# Reading a Nanobody Interface, One Change at a Time

The target is YbaY family lipoprotein from Croceicoccus marinus.

Target, numbered from the first residue shown: MTYGEDSDAVTRASETITLTGQLTYRERIALLPGSTATVRLEDVSRADARSIVIASDTIALGDRQVPIPFELVVDDGQLSERARYSLRATIHDPDGAPAWTTDTAIPVEKGSGDRDFGMITLVSARGSPG

Starting nanobody, numbered straight along the chain: QVKLQESGGGLVQPGESLTLSCAVSVRLNINMLMGWYRQAPGKQREMVASINSNGRTYYLDSVKGRFTVSRDNTKNTVKLQMNSLKPEDTAIYYCNAQDFYYEPVEPYWGQGTQVTVSS

Here is the predicted structure of the unmutated complex.
Amino acid sequence: MTYGEDSDAVTRASETITLTGQLTYRERIALLPGSTATVRLEDVSRADARSIVIASDTIALGDRQVPIPFELVVDDGQLSERARYSLRATIHDPDGAPAWTTDTAIPVEKGSGDRDFGMITLVSARGSPG
Amino acid sequence: QVKLQESGGGLVQPGESLTLSCAVSVRLNINMLMGWYRQAPGKQREMVASINSNGRTYYLDSVKGRFTVSRDNTKNTVKLQMNSLKPEDTAIYYCNAQDFYYEPVEPYWGQGTQVTVSS
């Protein structure tokens, strides 16, 4: 009954889930034109080892300002109940330097289904422009 | 290490179409944003379109509805379909890859291909 990776796949565990939300920050500092937001689901099971990126949504922002909506599509079948996953978001300046980032773990568990995180408030990843 | 090679540029008349192609020397990973930039004489380089690993796209307002970016993971290529071309689209077009796994971001550029829309 399984049709590879088509939408007709019968395996519930192999279906995609969608993680959504909006990125913001409290500071009254405009994003530079050409900034990029990245939201990633990472396997963080191994302490201080390099996290493994499971899914990523990379958003070229143009002239947009916060809040920035995101949509991260994840293959739930690639997740393990024995692993720990965390959502991580960063906004980079046009030159590639990180400007805003998540400051706490945002856990995601296998089998929890689609989830809307609402507003995710980022903190400064670097000091203010000098 | 990542090599990008553009093709498909040329001289066209206003209203005509052109397809740019970018061959990428490595597998496109889930952290990569693929895109097209352009630089007209006397102007700064600007992002025209981009596409991420999930198919999310960005378009510069002035090309929206006329240009379509796409990627083919099997052929390791990124394309820019440019329809209804105007003289103001005249520029050197560059393929770009940005790998957001790295901090700071790791960018790669092609050599560029000229697009000229005669008036």
């Amino acid at each position: 009954m399984t049709y590879g990776e088509d939408s007709d796949a019968v395996t519930r565990a192999s279906e995609t889930i969608t993680l959504t939300g909006q990125l913001t920050y409290r500071e009254r500092i405009a994003l530079l034109p050409g900034s990029t937001a990245t939201v990633r689901l990472e396997d963080v099971s191994r302490a201080d080892a390099r996290s493994i990126v499971i899914a990523s949504d990379t958003i070229a922002l143009g002239d947009r300002q916060v809040p920035i909506p995101f949509e991260l599509v994840v293959d739930d079948g690639q997740l393990s109940e024995r692993a720990r996953y965390s959502l991580r978001a960063t906004i980079h300046d046009p030159d590639g330097a990180p400007a805003w980032t998540t400051d706490t773990a945002i856990p995601v568990e296998k089998g929890s289904g689609d989830r809307d995180f609402g507003m995710i408030t980022l903190v400064s990843a670097r000091g203010s422009p000098g | 290490q990542v090599k990008l090679q553009e093709s498909g540029g040329g001289l066209v008349q206003p209203g005509e179409s052109l397809t740019l192609s970018c061959a990428v020397s490595v597998r496109l990973n889930i952290n990569m944003l693929m895109g097209w930039y352009r630089q007209a004489p006397g102007k700064q380089r600007e992002m025209v379109a981009s596409i991420n690993s999930n198919g999310r796209t960005y378009y510069l307002d002035s090309v929206k509805g006329r240009f379509t970016v796409s990627r083919d993971n099997t052929k390791n290529t990124v394309k820019l379909q440019m329809n209804s071309l105007k003289p103001e689209d005249t520029a050197i077009y560059y393929c770009n890859a940005q790998d957001f796994y790295y901090e700071p971001v790791e960018p790669y550029w092609g050599q560029g291909t000229q697009v000229t829309v005669s008036s």

Every structure and every binding outcome described here is computed, not measured.

## 1. L33F/S53M/R56S

Three changes arrive together. In CDR1, L33 packs against the target's T58. In CDR2, S53 only grazes the target's S56, while R56 forms a salt bridge with D57 and also packs on D57 and I59. Phenylalanine, methionine and serine replace them. Is this mutant favourable or unfavourable for binding?

Unfavourable, by a wide margin, according to the prediction. The model finds no placement of this mutant that it trusts, so there are no new contacts to read. A likely contributor is R56S: serine carries no charge, so it cannot replace the salt bridge with D57. The changes were made together, though, and the blame cannot be divided. The starting design stays the best design so far.

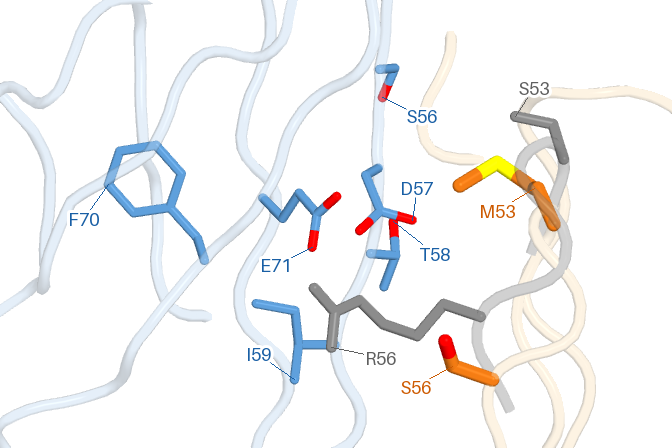
The changes R56S and S53M, with the old side chains in gray, the new ones in orange and target residues S56, D57, T58, I59, F70 and E71 in blue. Only one of the repeated predictions is pictured each time, with dashes for its possible hydrogen bonds; some don't hold up in repeat predictions, and the text doesn't count them.

## 2. S50N/R56E/Y101F

R56 changes again, this time to glutamate. S50, in CDR2, lightly touches the target's A60 and becomes asparagine. Y101, in CDR3, packs on V53 and becomes phenylalanine, which keeps the ring and drops the hydroxyl. True or false: this mutant has a higher affinity for the target?

False; predicted affinity goes down, and far down. Once more the model offers no binding pose worth relying on. The inference that comes most easily concerns R56E, which puts a negative charge where a positive one had faced the negative D57. Attraction would turn into repulsion. What the other two changes contribute remains unknown, and the starting design is still the one to build on.

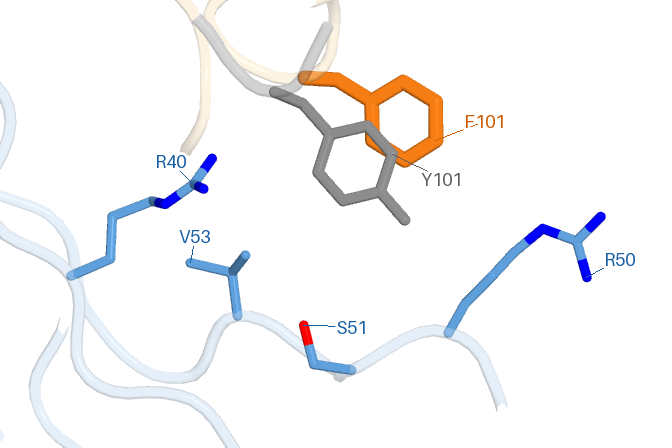
The change Y101F, laid onto the earlier design's pose, near target residues R40, R50, S51 and V53.

## 3. N52H/S53T/V105S

N52 is a busy CDR2 residue: its side chain hydrogen-bonds to the target's D57 and to the backbone of T58, and it packs on T58 too. Here it becomes histidine. S53, still just brushing S56, becomes threonine. V105, in CDR3, packs on H92 and G96 and shares a backbone-to-backbone hydrogen bond with G96; it becomes serine. Does this mutant gain or lose affinity compared with the best design so far?

It loses affinity, and the predicted loss is large. The modelled complex is too uncertain to show what the new side chains do. Histidine is larger than asparagine and differently shaped, so it may not reproduce N52's pair of hydrogen bonds. That is only an inference, since three positions moved at once. Nothing is carried forward.

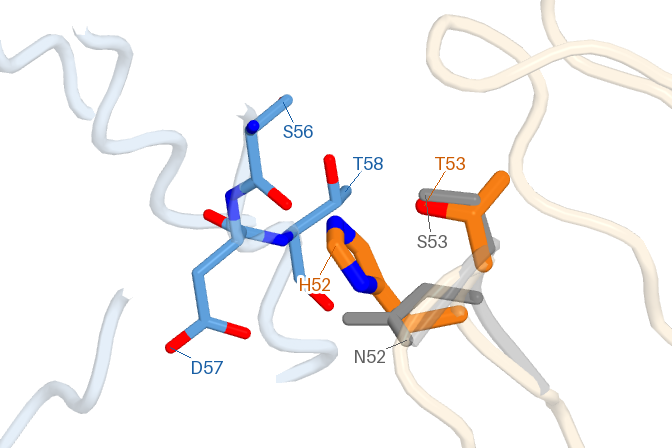
The changes N52H and S53T, laid onto the earlier design's pose, near target residues S56, D57 and T58.

## 4. E103D

Now a single change. E103 sits in CDR3, where it hydrogen-bonds to the target's H92 and packs on H92 and P98. Aspartate has the same negative charge on a side chain shorter by one carbon. Might one ask whether so small a trim is bad news for binding?

No, it is good news: the mutant is predicted to bind better, by a clear margin. D103 keeps the hydrogen bond to H92 and the packing on P98, and it gains a salt bridge with R88. The likely reason is that new pairing of opposite charges. As E103D was made alone, the improvement belongs to it. It is carried forward, and the best design so far now has D103.

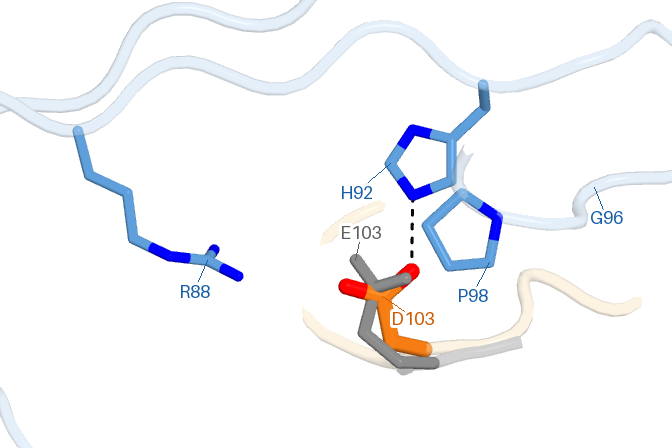
The change E103D, near target residues R88, H92, G96 and P98.

## 5. N31F

Another single change, this time in CDR1. In the best design so far, N31 makes only light contact with the target's R40, V53, S56 and T58. Phenylalanine is much larger and greasy. Would N31F be a gain or a loss for binding to the target?

A loss, and a large one by prediction. The model no longer settles on a dependable pose, so the fate of the ring can't be read. Three of the four neighbours, R40, S56 and T58, are polar or charged, and a bulky hydrophobic ring may suit them poorly. N31 stays.

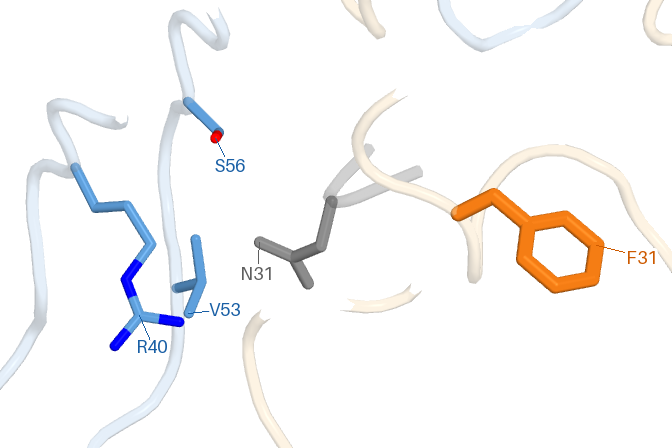
The change N31F, laid onto the earlier design's pose, near target residues R40, V53 and S56.

## 6. Y101E/V105A/P107Q

Three CDR3 changes come together. Y101 hydrogen-bonds to the target's R50 and packs on R50 and V53; it becomes glutamate. V105 packs on H92 and G96 and holds its backbone pairing with G96; it becomes alanine. P107 has no steady contact with the target and becomes glutamine. What would you expect this to do to the strength of binding, if anything?

Strengthen it, and by a large step, says the prediction. Yet not every contact improves. E101 merely brushes R40, A105 keeps the backbone pairing but packs only on G96, and D103 loses its hydrogen bond to H92. The clear addition is Q107, whose side chain hydrogen-bonds to the backbone of P94. That new bond may help, since proline's side chain could not have made it, but no single change can claim the result. All three are carried forward, alongside D103.

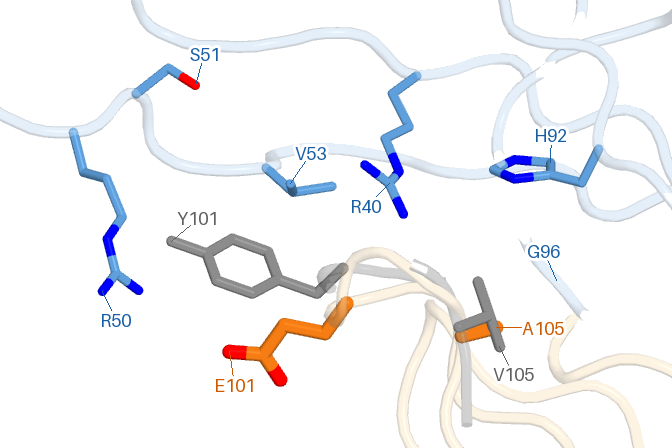
The changes V105A and Y101E, near target residues R40, R50, S51, V53, H92 and G96.

## 7. N29D/N31D/A105V

In CDR1, N29 has no steady contact with the target, while N31 now hydrogen-bonds to R40. Both become aspartate. In CDR3, A105 returns to valine, the residue the starting design had there. Favourable or unfavourable?

Unfavourable, and predicted to be far worse than the best design so far. The contacts would not have warned you. D31 forms a salt bridge with R40 and a hydrogen bond to S56, and V105 packs on H92 as well as G96 with its backbone pairing intact. D29 still touches nothing steadily. On paper the interface looks richer, and the listed contacts do not explain the drop. None of the three changes is kept.

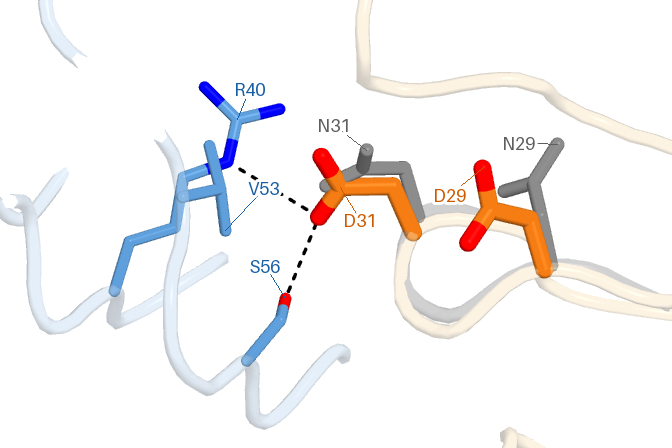
The changes N31D and N29D, near target residues R40, V53 and S56.

## 8. N31F/E101R/D103E

N31, with its hydrogen bond to R40, becomes phenylalanine again. E101, which brushes R40, becomes arginine. D103, which packs on P98, goes back to glutamate. True or false: the combination raises the binder's affinity?

False; the predicted affinity falls, clearly though not drastically. This time the pose is readable. F31 packs on R40 and V53, R101 still only brushes R40, and E103 still packs on P98. N52 and N54 gain hydrogen bonds, to T58 and D57 respectively, while I30 loses its packing on V53 and L33 its packing on T58. One plausible cost is E101R, which brings a positive charge up to the positive R40. The test does not isolate it, and the best design so far is unchanged.

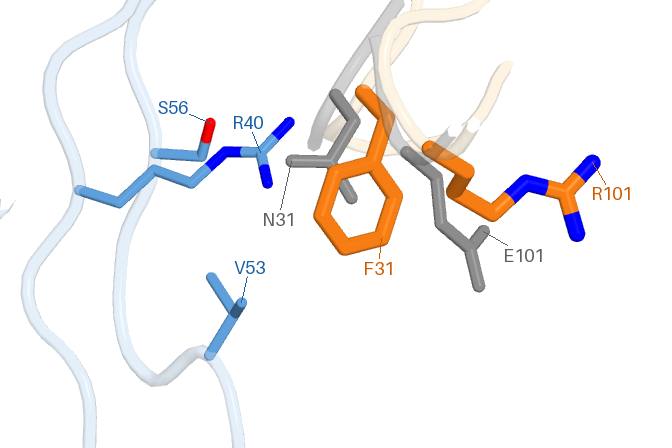
The changes N31F and E101R, near target residues R40, V53 and S56.

## 9. D103N

D103 alone is changed. It packs on the target's P98, and asparagine is almost the same size and shape but has no charge. Does the mutant gain affinity, lose it, or stay level with the best design so far?

It loses affinity, and the predicted loss is large. N103 makes no steady contact with the target at all. Because size barely changes, the missing negative charge is the natural suspect, even though D103 shows no salt bridge in this version of the design. This is a clean single test, and it argues for keeping aspartate.

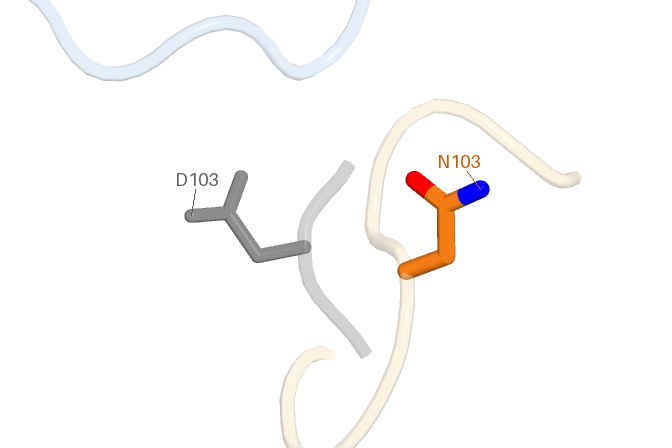
The change D103N, with the old binder laid onto the new pose and no target residue close enough to be drawn.

## 10. N52D/N54Y/D103S

N52 hydrogen-bonds to D57 and to the backbone of T58; it becomes aspartate. N54, also in CDR2, hydrogen-bonds to the backbone of S56; it becomes tyrosine. D103, packed on P98, becomes serine. Is this, if one may ask, bad news for binding?

Yes, bad news: the mutant is predicted to be far worse, with no pose firm enough to interpret. A reasonable inference is that N52D sets a negative charge beside the negative D57, where a neutral partner had been hydrogen-bonding. But N54 and D103 were altered as well, so the cost cannot be shared out. All three residues stay as they were.

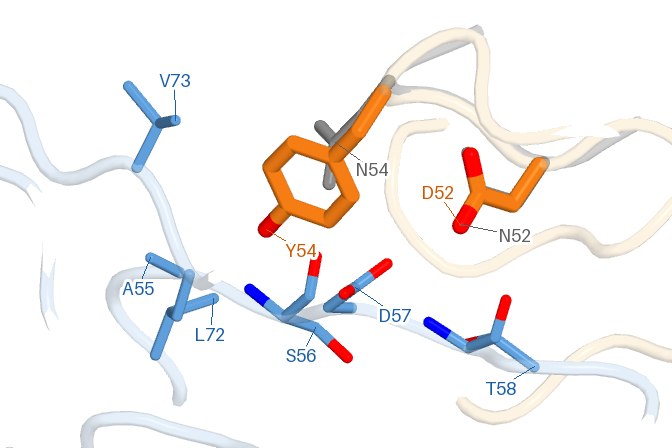
The changes N54Y and N52D, laid onto the earlier design's pose, near target residues A55, S56, D57, T58, L72 and V73.

## 11. N31F/M34L/A105V

N31F appears once more, replacing the residue that hydrogen-bonds to R40. M34, in CDR1, has no steady contact with the target and becomes leucine. A105, paired with G96 through the backbone and packed on it, becomes valine. A gain or a loss for binding?

A loss, predicted to be plain rather than severe. F31 packs on R40 and V53, L34 still makes no steady contact, and V105 adds packing on H92 while keeping its pairing with G96. N54 gains a hydrogen bond to D57, but I30 no longer packs on V53, nor F100 on T38. Phenylalanine's side chain cannot hydrogen-bond to R40 as asparagine does, which may be part of the cost. The best design so far holds its place.

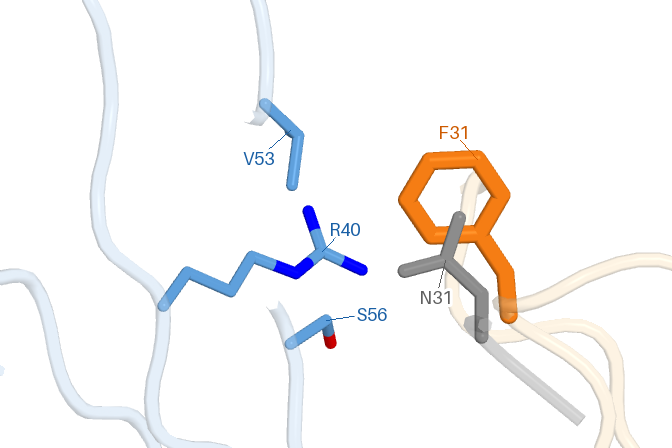
The change N31F, near target residues R40, V53 and S56.

## 12. R56Y/F100V/D103W

These three residues all touch the target. R56 has its salt bridge with D57 and its packing on D57 and I59. F100, in CDR3, packs on T36, T38, T58 and H92, and its backbone hydrogen-bonds to R40. D103 packs on P98. They become tyrosine, valine and tryptophan. What would you expect of the strength of binding?

Expect it to weaken; the prediction is a large loss, without a credible pose. Two charged side chains and a broad aromatic ring disappear together, so several contacts are probably lost at once. Which loss matters most can't be told from this mutant. None of the changes is adopted.

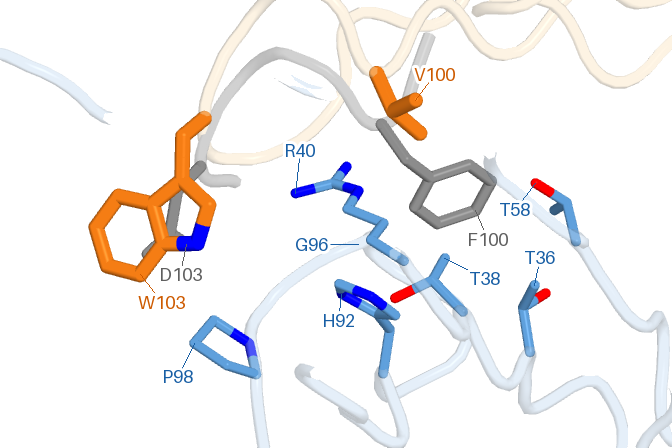
The changes F100V and D103W, laid onto the earlier design's pose, near target residues T36, T38, R40, T58, H92, G96 and P98.

## 13. N31D/L33M/R56I

N31 again gives up its hydrogen bond to R40, this time for aspartate. L33, packed on T58, becomes methionine, and R56, the partner of D57, becomes isoleucine. Favourable, unfavourable or neutral?

Unfavourable, and strongly so in the prediction. The model cannot place the mutant with any assurance. Isoleucine could still offer a greasy surface to I59, but it has no charge for D57, and that is the likeliest weakness. The other two changes may contribute. The design carried forward remains the same.

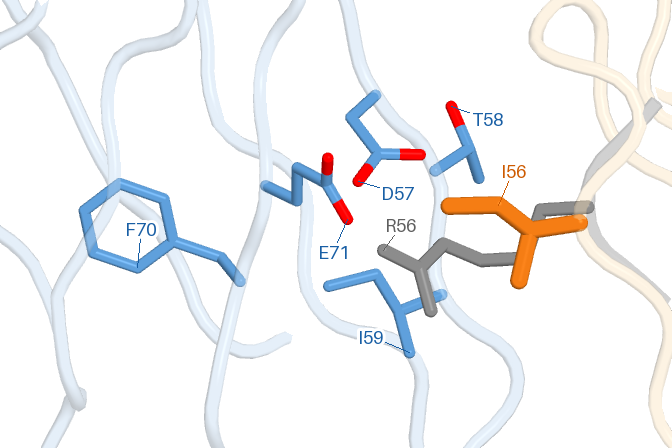
The change R56I, laid onto the earlier design's pose, near target residues D57, T58, I59, F70 and E71.

## 14. Y58Q

Y58, in CDR2, packs on the target's A60 and G62. Glutamine is polar and flexible, with no ring. True or false: this single change improves affinity?

False; affinity is predicted to drop a long way. Q58 still packs on A60 and even gains a hydrogen bond to R64, while L33 picks up packing on A60. What goes missing is the contact with G62. The inference is that the flat aromatic surface is worth more here than an extra polar contact. Y58 stays.

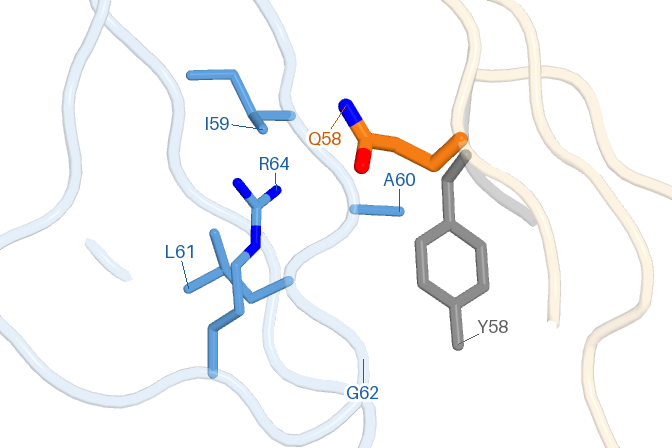
The change Y58Q, near target residues I59, A60, L61, G62 and R64.

## 15. D103E/A105V/Q107P

Three CDR3 positions return to their starting residues. D103 packs on P98, A105 packs on G96 and pairs with its backbone, and Q107 hydrogen-bonds to the backbone of P94. Does the mutant gain or lose affinity against the best design so far?

It loses affinity, by a plain margin in the prediction. E103 hydrogen-bonds to H92 and packs on H92 and P98, and V105 packs on H92 and G96, but the backbone pairing with G96 is gone. P107 has no steady contact. Elsewhere, Y102 packs on R50 and R56 stops packing on D57. The lost hydrogen bonds to P94 and G96 probably outweigh the new contacts, though the three changes can't be separated. None is kept.

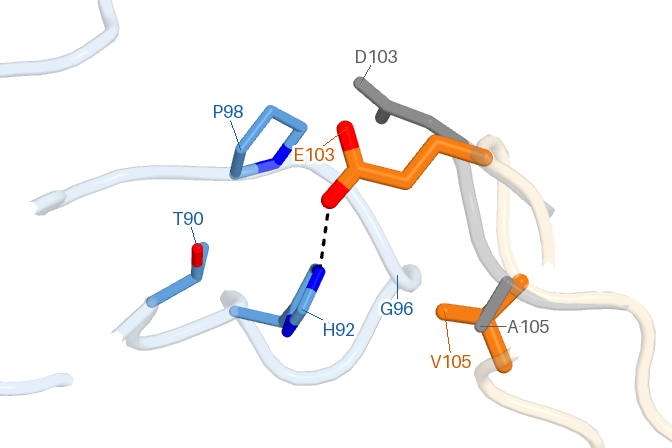
The changes A105V and D103E, near target residues T90, H92, G96 and P98.

## What this target wants from a binder

The overall best is the mutant from the sixth trial, which differs from the start by Y101E/E103D/V105A/P107Q and is predicted to bind far better.

Final design: QVKLQESGGGLVQPGESLTLSCAVSVRLNINMLMGWYRQAPGKQREMVASINSNGRTYYLDSVKGRFTVSRDNTKNTVKLQMNSLKPEDTAIYYCNAQDFEYDPAEQYWGQGTQVTVSS

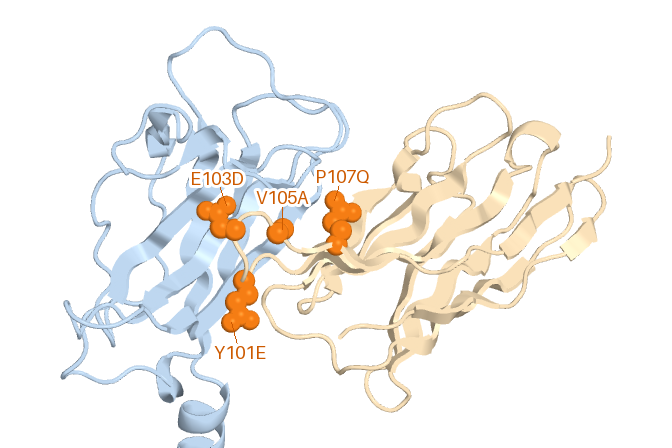
The whole final complex, with the target in pale blue, the binder in pale orange and the side chains that differ from the start as orange spheres.

So what do the predictions favor? Opposite the target's D57, a positive side chain: R56 supplies it, and serine, glutamate, tyrosine and isoleucine all appear in much weaker mutants, though never alone. Beside it, keep the small, neutral, hydrogen-bonding N52 and N54; their replacements also failed only in company. Against A60 and G62, keep an aromatic residue. Y58Q, tested alone, makes that case more firmly.

Near P98, position 103 favors a short, negative side chain. Two single changes support this: glutamate to aspartate helps, and aspartate to asparagine hurts badly. Near G96 and P94, a small A105 and a hydrogen-bonding Q107 belong to the best design, as does E101 near R40, but their separate worth is untested. F100, with its broad aromatic contact, looks worth keeping on thinner evidence, as does L33 against T58.

At N31, avoid bulky phenylalanine, which lost on its own and twice in company. Be wary of aspartate too, despite its modelled salt bridge with R40. Above all, avoid removing the charge that faces D57, and don't judge a mutant by its number of contacts: some with new hydrogen bonds or salt bridges were still predicted to bind worse.